# Fitting a helix to an SMI1/KNR4 family protein

How does a helix satisfy a surface that mixes aromatic rings, acidic side chains and exposed backbone? Covering a ring can pay, but covering a polar group costs it hydrogen bonds to water. That is the problem an SMI1/KNR4 family protein from Gammaproteobacteria poses for a 93-residue minibinder.

Target: MPTDTQILAAIDAAFGDSPRPEHFTHYRHCCECAEHDELLRHRDRETLQHADVGNAGWDPICFCSPEGIAYYFPALARFALAEPVPELDWYGWQMVFHLDYGGAENPFFQHCAPQQRQAVAGLLAHLLETRTGLLEMDADSALRAHGVWAG

Starting binder: NEKLQQLKKEYFKVMNKYQELKRELYDAQDEGDWDEYDEIFDEIVELLTDALDDFEEDLENTDDEEVKEFLEDVIEKIDILRAEFIAKFKDPR

This is the structural model for those sequences.
């Protein structure tokens, strides 16, 4: 069974060279899109914090392009494997949501290369094996997502 | 508190789905696909209405004060959000 560190290393190998897009959202659509874009443009993989994306009511990742998600995915994976912090719920719930949304039509899934898809499937399998208590009712969503990503 | 954690997860799912649908609504607007826009608009209203119904049922079925406080808070937030969404997006001209 892989460790958290081994999972993160696989994610870094698959996504660490993903190009940083100039803009992360359709920032001209509305003020909300522009605010999300501005926040993401002022971070990078190392400075992004869980609090930047961990509020379900205000989640920049929901508006983020597939290229932007690929750029940030190493940071998002770290949040999913971290212990829950005070005032923020476990990020893994949001991770499973993002990876399960839309099934095979998920734009991030469609954007990803085979190595990237396998690294994501590995993360999902790892969460299913090691975070069973945190997943609970969301295990069905994680299994469904794993089926798509593992392909 | 397992019930509270469960309800927080349900709230996260509703809010994340709302945000994804709203992004799709903006994409439909940008493409000029008004049939798709109307479908997504209705889907968002249904999502928020169904969530309110579900959380109100949960509120009626609990005597845990912490759970009741959480449910009252999210019901108020979703009710306001639904009204604001309808007001802003019903006629996008």

All structures and binding outcomes here are computed, with no measurements behind them. The binder meets the site with its first helix, which holds every substitution below. Each variant is built on the current lead and ranked against it. Target residues are marked as such; all others are the binder's.

## K17A

Problem: K17 grazes target F97 and Y101. In deciding what to keep, should we expect K17A to bind worse than the start?

Solution: No, about the same, so the start stays. Alanine still brushes target F97, while Q5, K9 and F12 lose contacts. The long lysine seems dispensable.

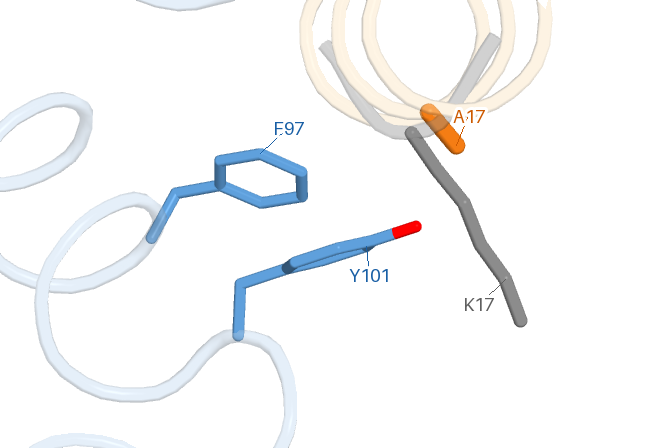
K17A beside target F97 and Y101, with the old side chain gray, the new one orange and target residues blue. The close-ups each come from a single predicted structure, whose polar contacts are dashed; the discussion ignores those that don't recur across predictions.

## K17T

Problem: Take the same lysine, at the fringe of target F97 and Y101. Briefly, what is the expected effect of K17T?

Solution: It is expected to enhance binding and becomes the current lead. Like alanine, threonine only brushes target F97, so the contacts do not explain its advantage.

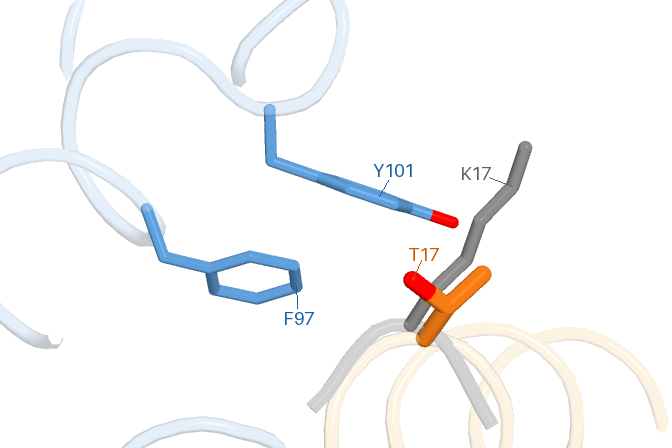
K17T beside target F97 and Y101.

## Y26L+D30H

Problem: Y26 rests on target C30, and D30 on target H29. Does Y26L+D30H make the association less stable?

Solution: No, predicted stability is similar, and the lead stays. Each new side chain keeps its predecessor's partner, suggesting that neither contact requires the original residue.

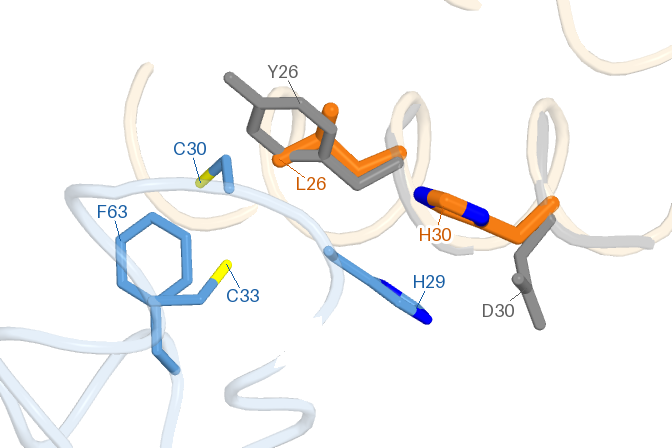
Y26L+D30H with target H29, C30, C33 and F63.

## Q19W

Problem: Q19 nestles among target G57, W58, D59, C62 and F63, hydrogen-bonding to the backbone of target W58 and D59. Does Q19W make a weaker binder?

Solution: Yes, it is predicted to be far weaker and is dropped. Tryptophan touches target E32, W58 and F63 and bonds to the backbone of target G57, but both original bonds vanish. A slim amide that can donate and accept hydrogen bonds probably fits this loop better than a bulky ring.

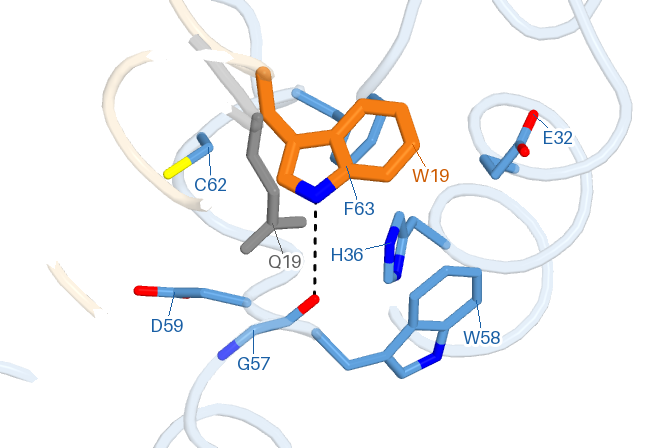
Q19W among target E32, G57, W58, D59 and F63.

## R23Y

Problem: R23 hydrogen-bonds to the backbone of target C62 and lies against target F63. Claim: R23Y binds better than the current lead. Agree or disagree?

Solution: Disagree; predicted binding is far worse, so arginine stays. Tyrosine meets target H26 and F63 without the backbone bond, and Q19 loses packing against target W58 and D59. The ring may unsettle its neighbors in this particular design.

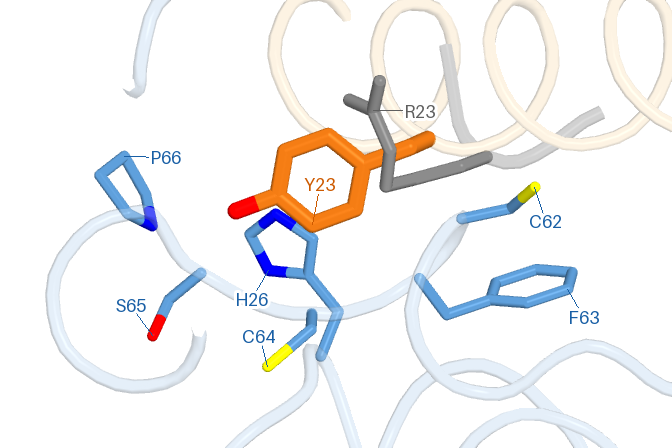
R23Y near target H26, C62 and F63.

## D30N

Problem: D30 leans on target H29. Should D30N bind worse than the current lead?

Solution: Yes, it is predicted to bind worse and is set aside. Asparagine adds a hydrogen bond to target H29, and K9 gains a salt bridge to target E136. However, N16 leaves target C62 and Q19 loses its backbone bond to target W58, which may offset those gains.

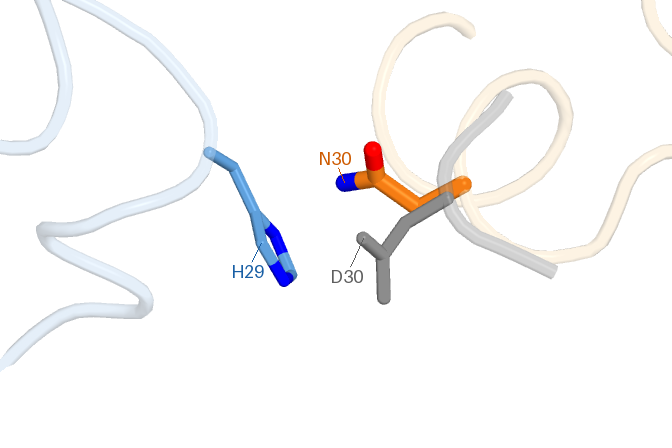
D30N beside target H29.

## D30S

Problem: Again D30 sits against target H29. What effect should D30S have?

Solution: It is expected to strengthen binding and joins K17T in the current lead. Serine touches target H29 and hydrogen-bonds to it. Asparagine does too, so the bond alone is no explanation; perhaps the smaller hydroxyl side chain forms it with less disturbance.

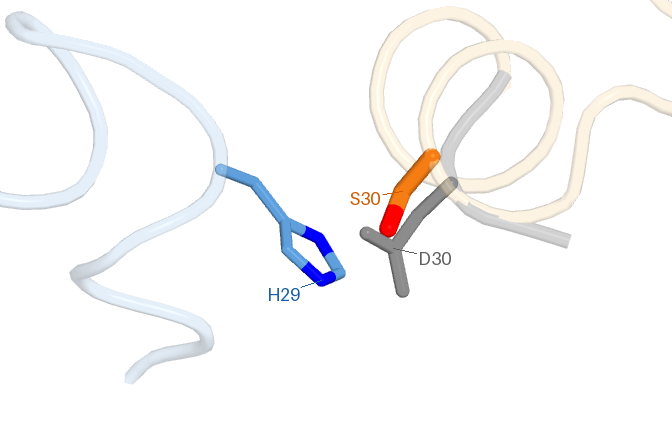
D30S beside target H29.

## K9T+L21Y

Problem: K9 lies on target W93 and bonds to the backbone of target L134, while L21 skims target Y101. Does K9T+L21Y destabilize the association?

Solution: Yes, the modelled association is less stable, and the pair is dropped. T9 trades both lysine contacts for packing against target D138, Y21 remains peripheral, and D27 loses its bond to target H26. Those losses may matter, but neither substitution can be blamed alone.

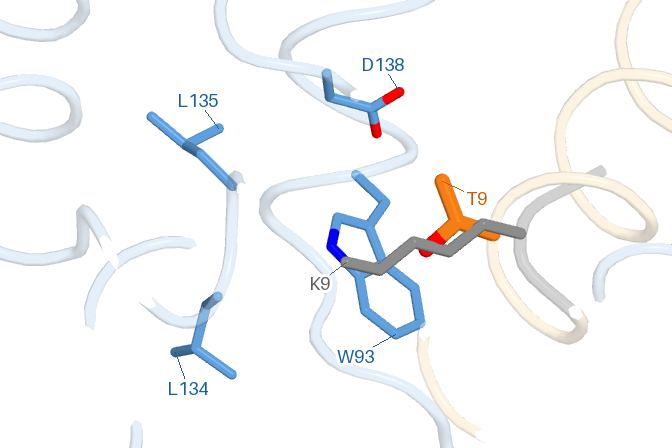
K9T with target W93, L134, L135 and D138.

## N16L+E20M

Problem: N16 and E20 both touch target C62 and F97, and E20 also reaches target Y101. Does N16L+E20M weaken binding?

Solution: No, predicted binding is stronger, and both enter the current lead. Leucine contacts target A56, D59, W93 and F97, methionine keeps glutamate's partners, and R23 adds a backbone bond to target C64. Nonpolar side chains probably cover this aromatic patch at a lower cost in shed water, though their separate shares are unknown.

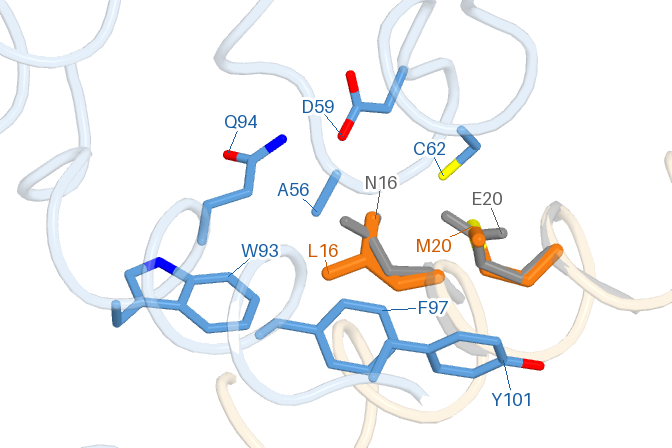
N16L+E20M among target A56, C62, W93, F97 and Y101.

## K9F

Problem: K9 now touches target W93 and M137 and forms a salt bridge with target D138. Claim: K9F binds better. Agree or disagree?

Solution: Disagree; it is predicted to be about equal, leaving the lead unchanged. Phenylalanine rests against target W93 and D138, and its broad surface may compensate for the missing salt bridge.

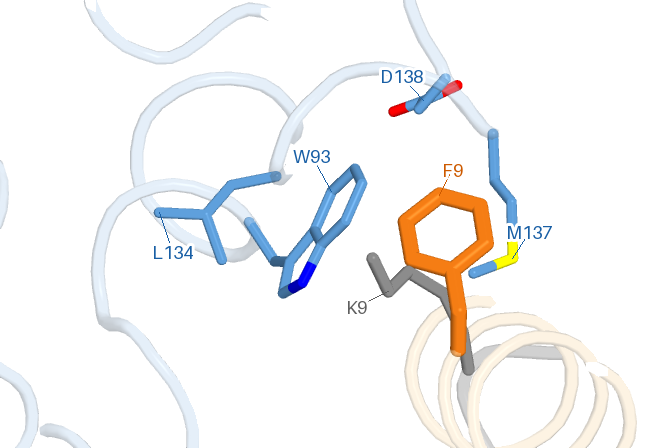
K9F with target W93, M137 and D138.

## R23K+S30E

Problem: R23 touches target F63 and bonds to the backbone of target C62 and C64; S30 bonds to target H29. Should R23K+S30E bind worse than the current lead?

Solution: No, the prediction is about the same, and the lead stands. Those hydrogen bonds disappear, but K23 still touches target F63 and E30 target H29. The retained packing, with a new contact between Q19 and target F63, may suffice.

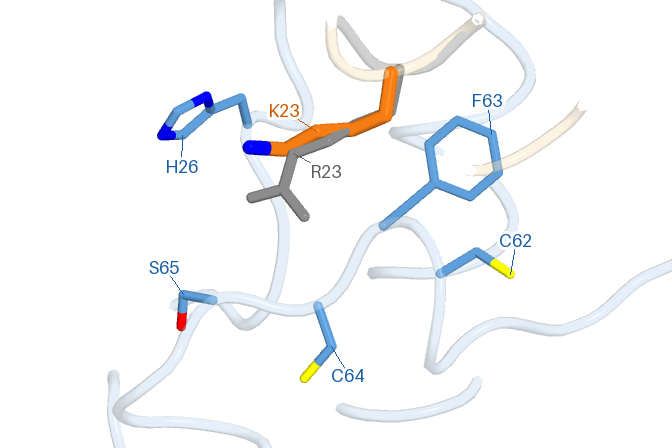
R23K near target C62, F63 and C64.

## Q5G+M15A

Problem: Q5 has no lasting partner, and M15 only grazes target A56 and G57. In short, what should Q5G+M15A do to binding?

Solution: It is expected to have little effect and is not kept. G5 brushes target M137, while A15 retains methionine's faint contacts. Both original side chains appear to contribute little here.

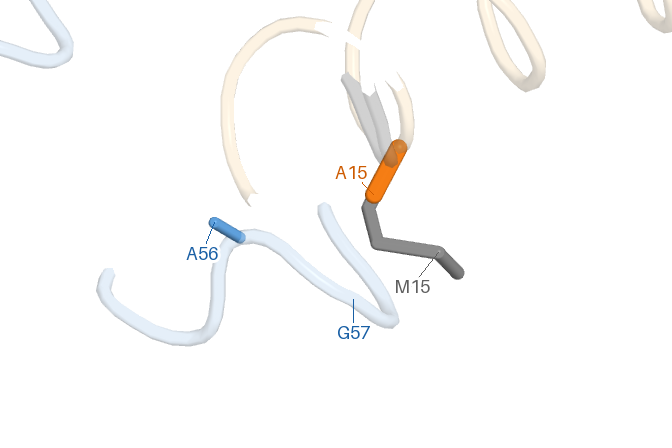
M15A beside target A56 and G57.

## Q5H+K22D

Problem: Q5 still lacks a steady contact, while K22 forms a salt bridge with target E32. Does Q5H+K22D make the complex less stable?

Solution: No, computed stability is similar, so the lead holds. D22 puts a negative charge near target E32, while H5 hydrogen-bonds to target E136. The effects may cancel, or both may be small.

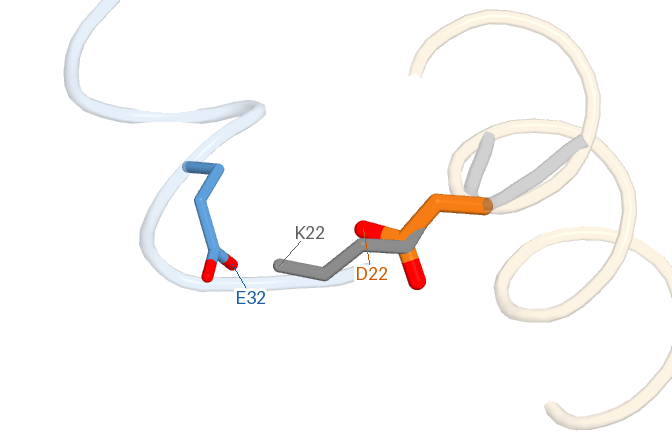
K22D beside target E32.

## K9V+F12D

Problem: K9 touches target W93 and M137 and pairs with target D138; F12 lies against target A56 and W93. Does K9V+F12D make a weaker binder?

Solution: No, it is predicted to be stronger and becomes the current lead. Valine contacts target W93 and D138; aspartate keeps target A56 but sits near the like charge of target D89. Elsewhere, E2, Q5 and K13 gain packing against target M137, W93 and D138, respectively. Smaller side chains may let this end of the helix settle better, though neither substitution is isolated.

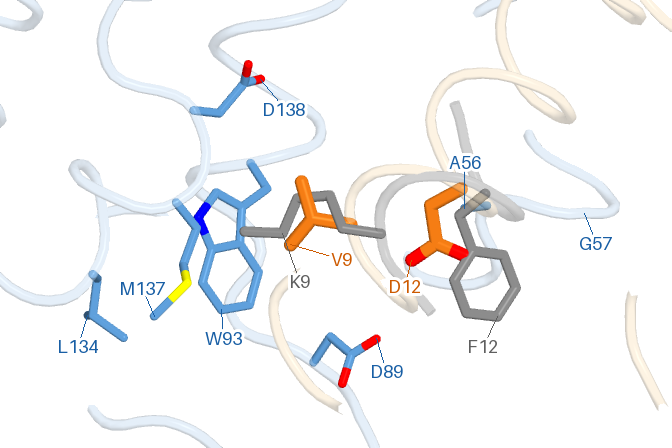
K9V+F12D among target A56, D89, W93 and D138.

## R23W

Problem: R23 touches target F63 and bonds to the backbone of target C62 and C64. Claim: R23W improves on the current lead. Agree or disagree?

Solution: Disagree; modelled binding is about equal, and arginine stays. Tryptophan meets target H26 and F63 without the backbone bonds, and D27 loses its bonds to target H26 and H29. Tyrosine has the same partners yet fares far worse in an earlier lead, a difference these contacts leave unexplained.

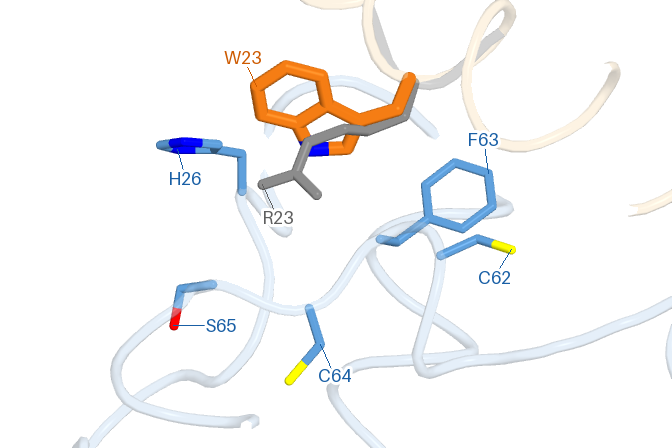
R23W near target H26, C62, F63 and C64.

## L16S+Q19R

Problem: L16 contacts target A56, D59 and F97; Q19 touches target C62 and bonds to the backbone of target A56 and D59. Should L16S+Q19R bind worse?

Solution: Yes, it is predicted to be worse and is dropped. The binder sits differently, with S16 making no stable contact and R19 touching target W58 and forming a salt bridge with target E35. That bridge probably cannot replace the combined loss of leucine packing and glutamine bonds.

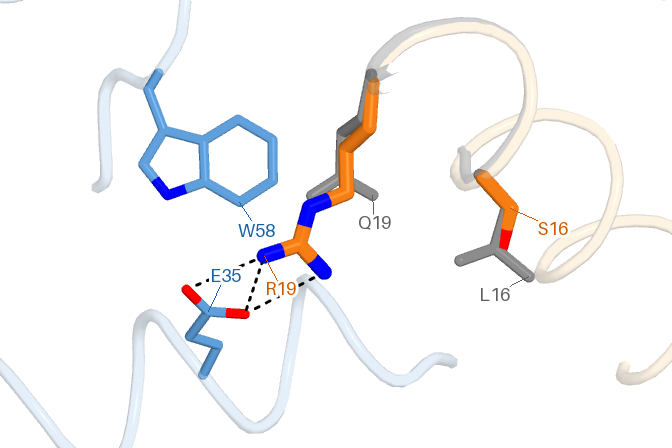
L16S+Q19R near target E35 and W58, with the old binder overlaid on the new pose.

## Y26T

Problem: Y26 rests against target C30. What is the expected effect of Y26T?

Solution: Essentially none is expected, so tyrosine stays. Threonine keeps that contact, as leucine does, suggesting the ring is unnecessary.

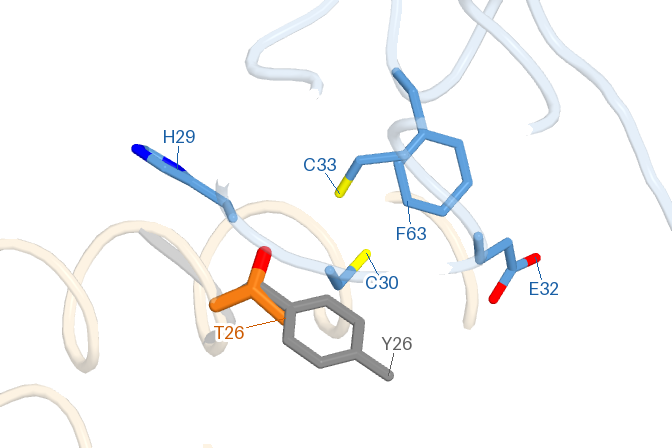
Y26T with target H29, C30, C33 and F63.

## K9V+F12D+N16L+K17T+E20M+D30S

The best design overall carries these substitutions. It is predicted to bind far better than the start, with a confidently modelled interface.

Final binder: NEKLQQLKVEYDKVMLTYQMLKRELYDAQSEGDWDEYDEIFDEIVELLTDALDDFEEDLENTDDEEVKEFLEDVIEKIDILRAEFIAKFKDPR

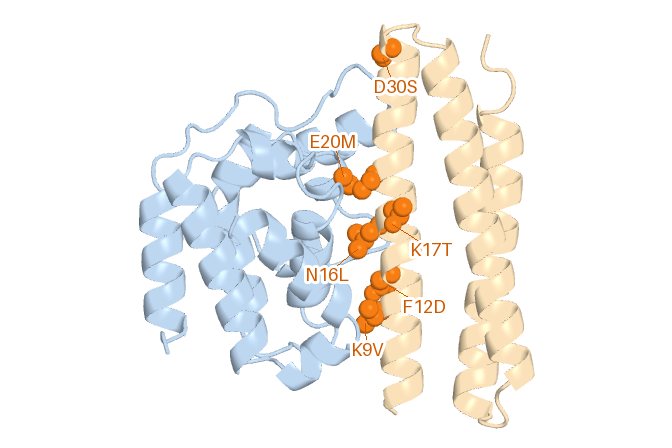
The final complex, with the target pale blue, the binder pale orange and side chains that differ from the start as orange spheres.

What does this target want? The predictions favor glutamine at binder position 19, bonding to the backbone of the target loop from A56 to D59, flanked by nonpolar L16 and M20 over target F97. They also favor compact V9 and D12 as a pair, a small hydroxyl at 30 beside target H29 and, for unclear reasons, threonine at 17.

Arginine at binder position 23 reaches target backbone and target F63, although lysine and tryptophan are tolerated where tried. Positions 5, 15, 22 and 26 look permissive. The predictions argue against tryptophan at 19, tyrosine at 23, asparagine at 30, and the pairs K9T+L21Y and L16S+Q19R. They favor preserving the fit around binder positions 16 to 20 over adding a hydrogen bond or salt bridge at its expense.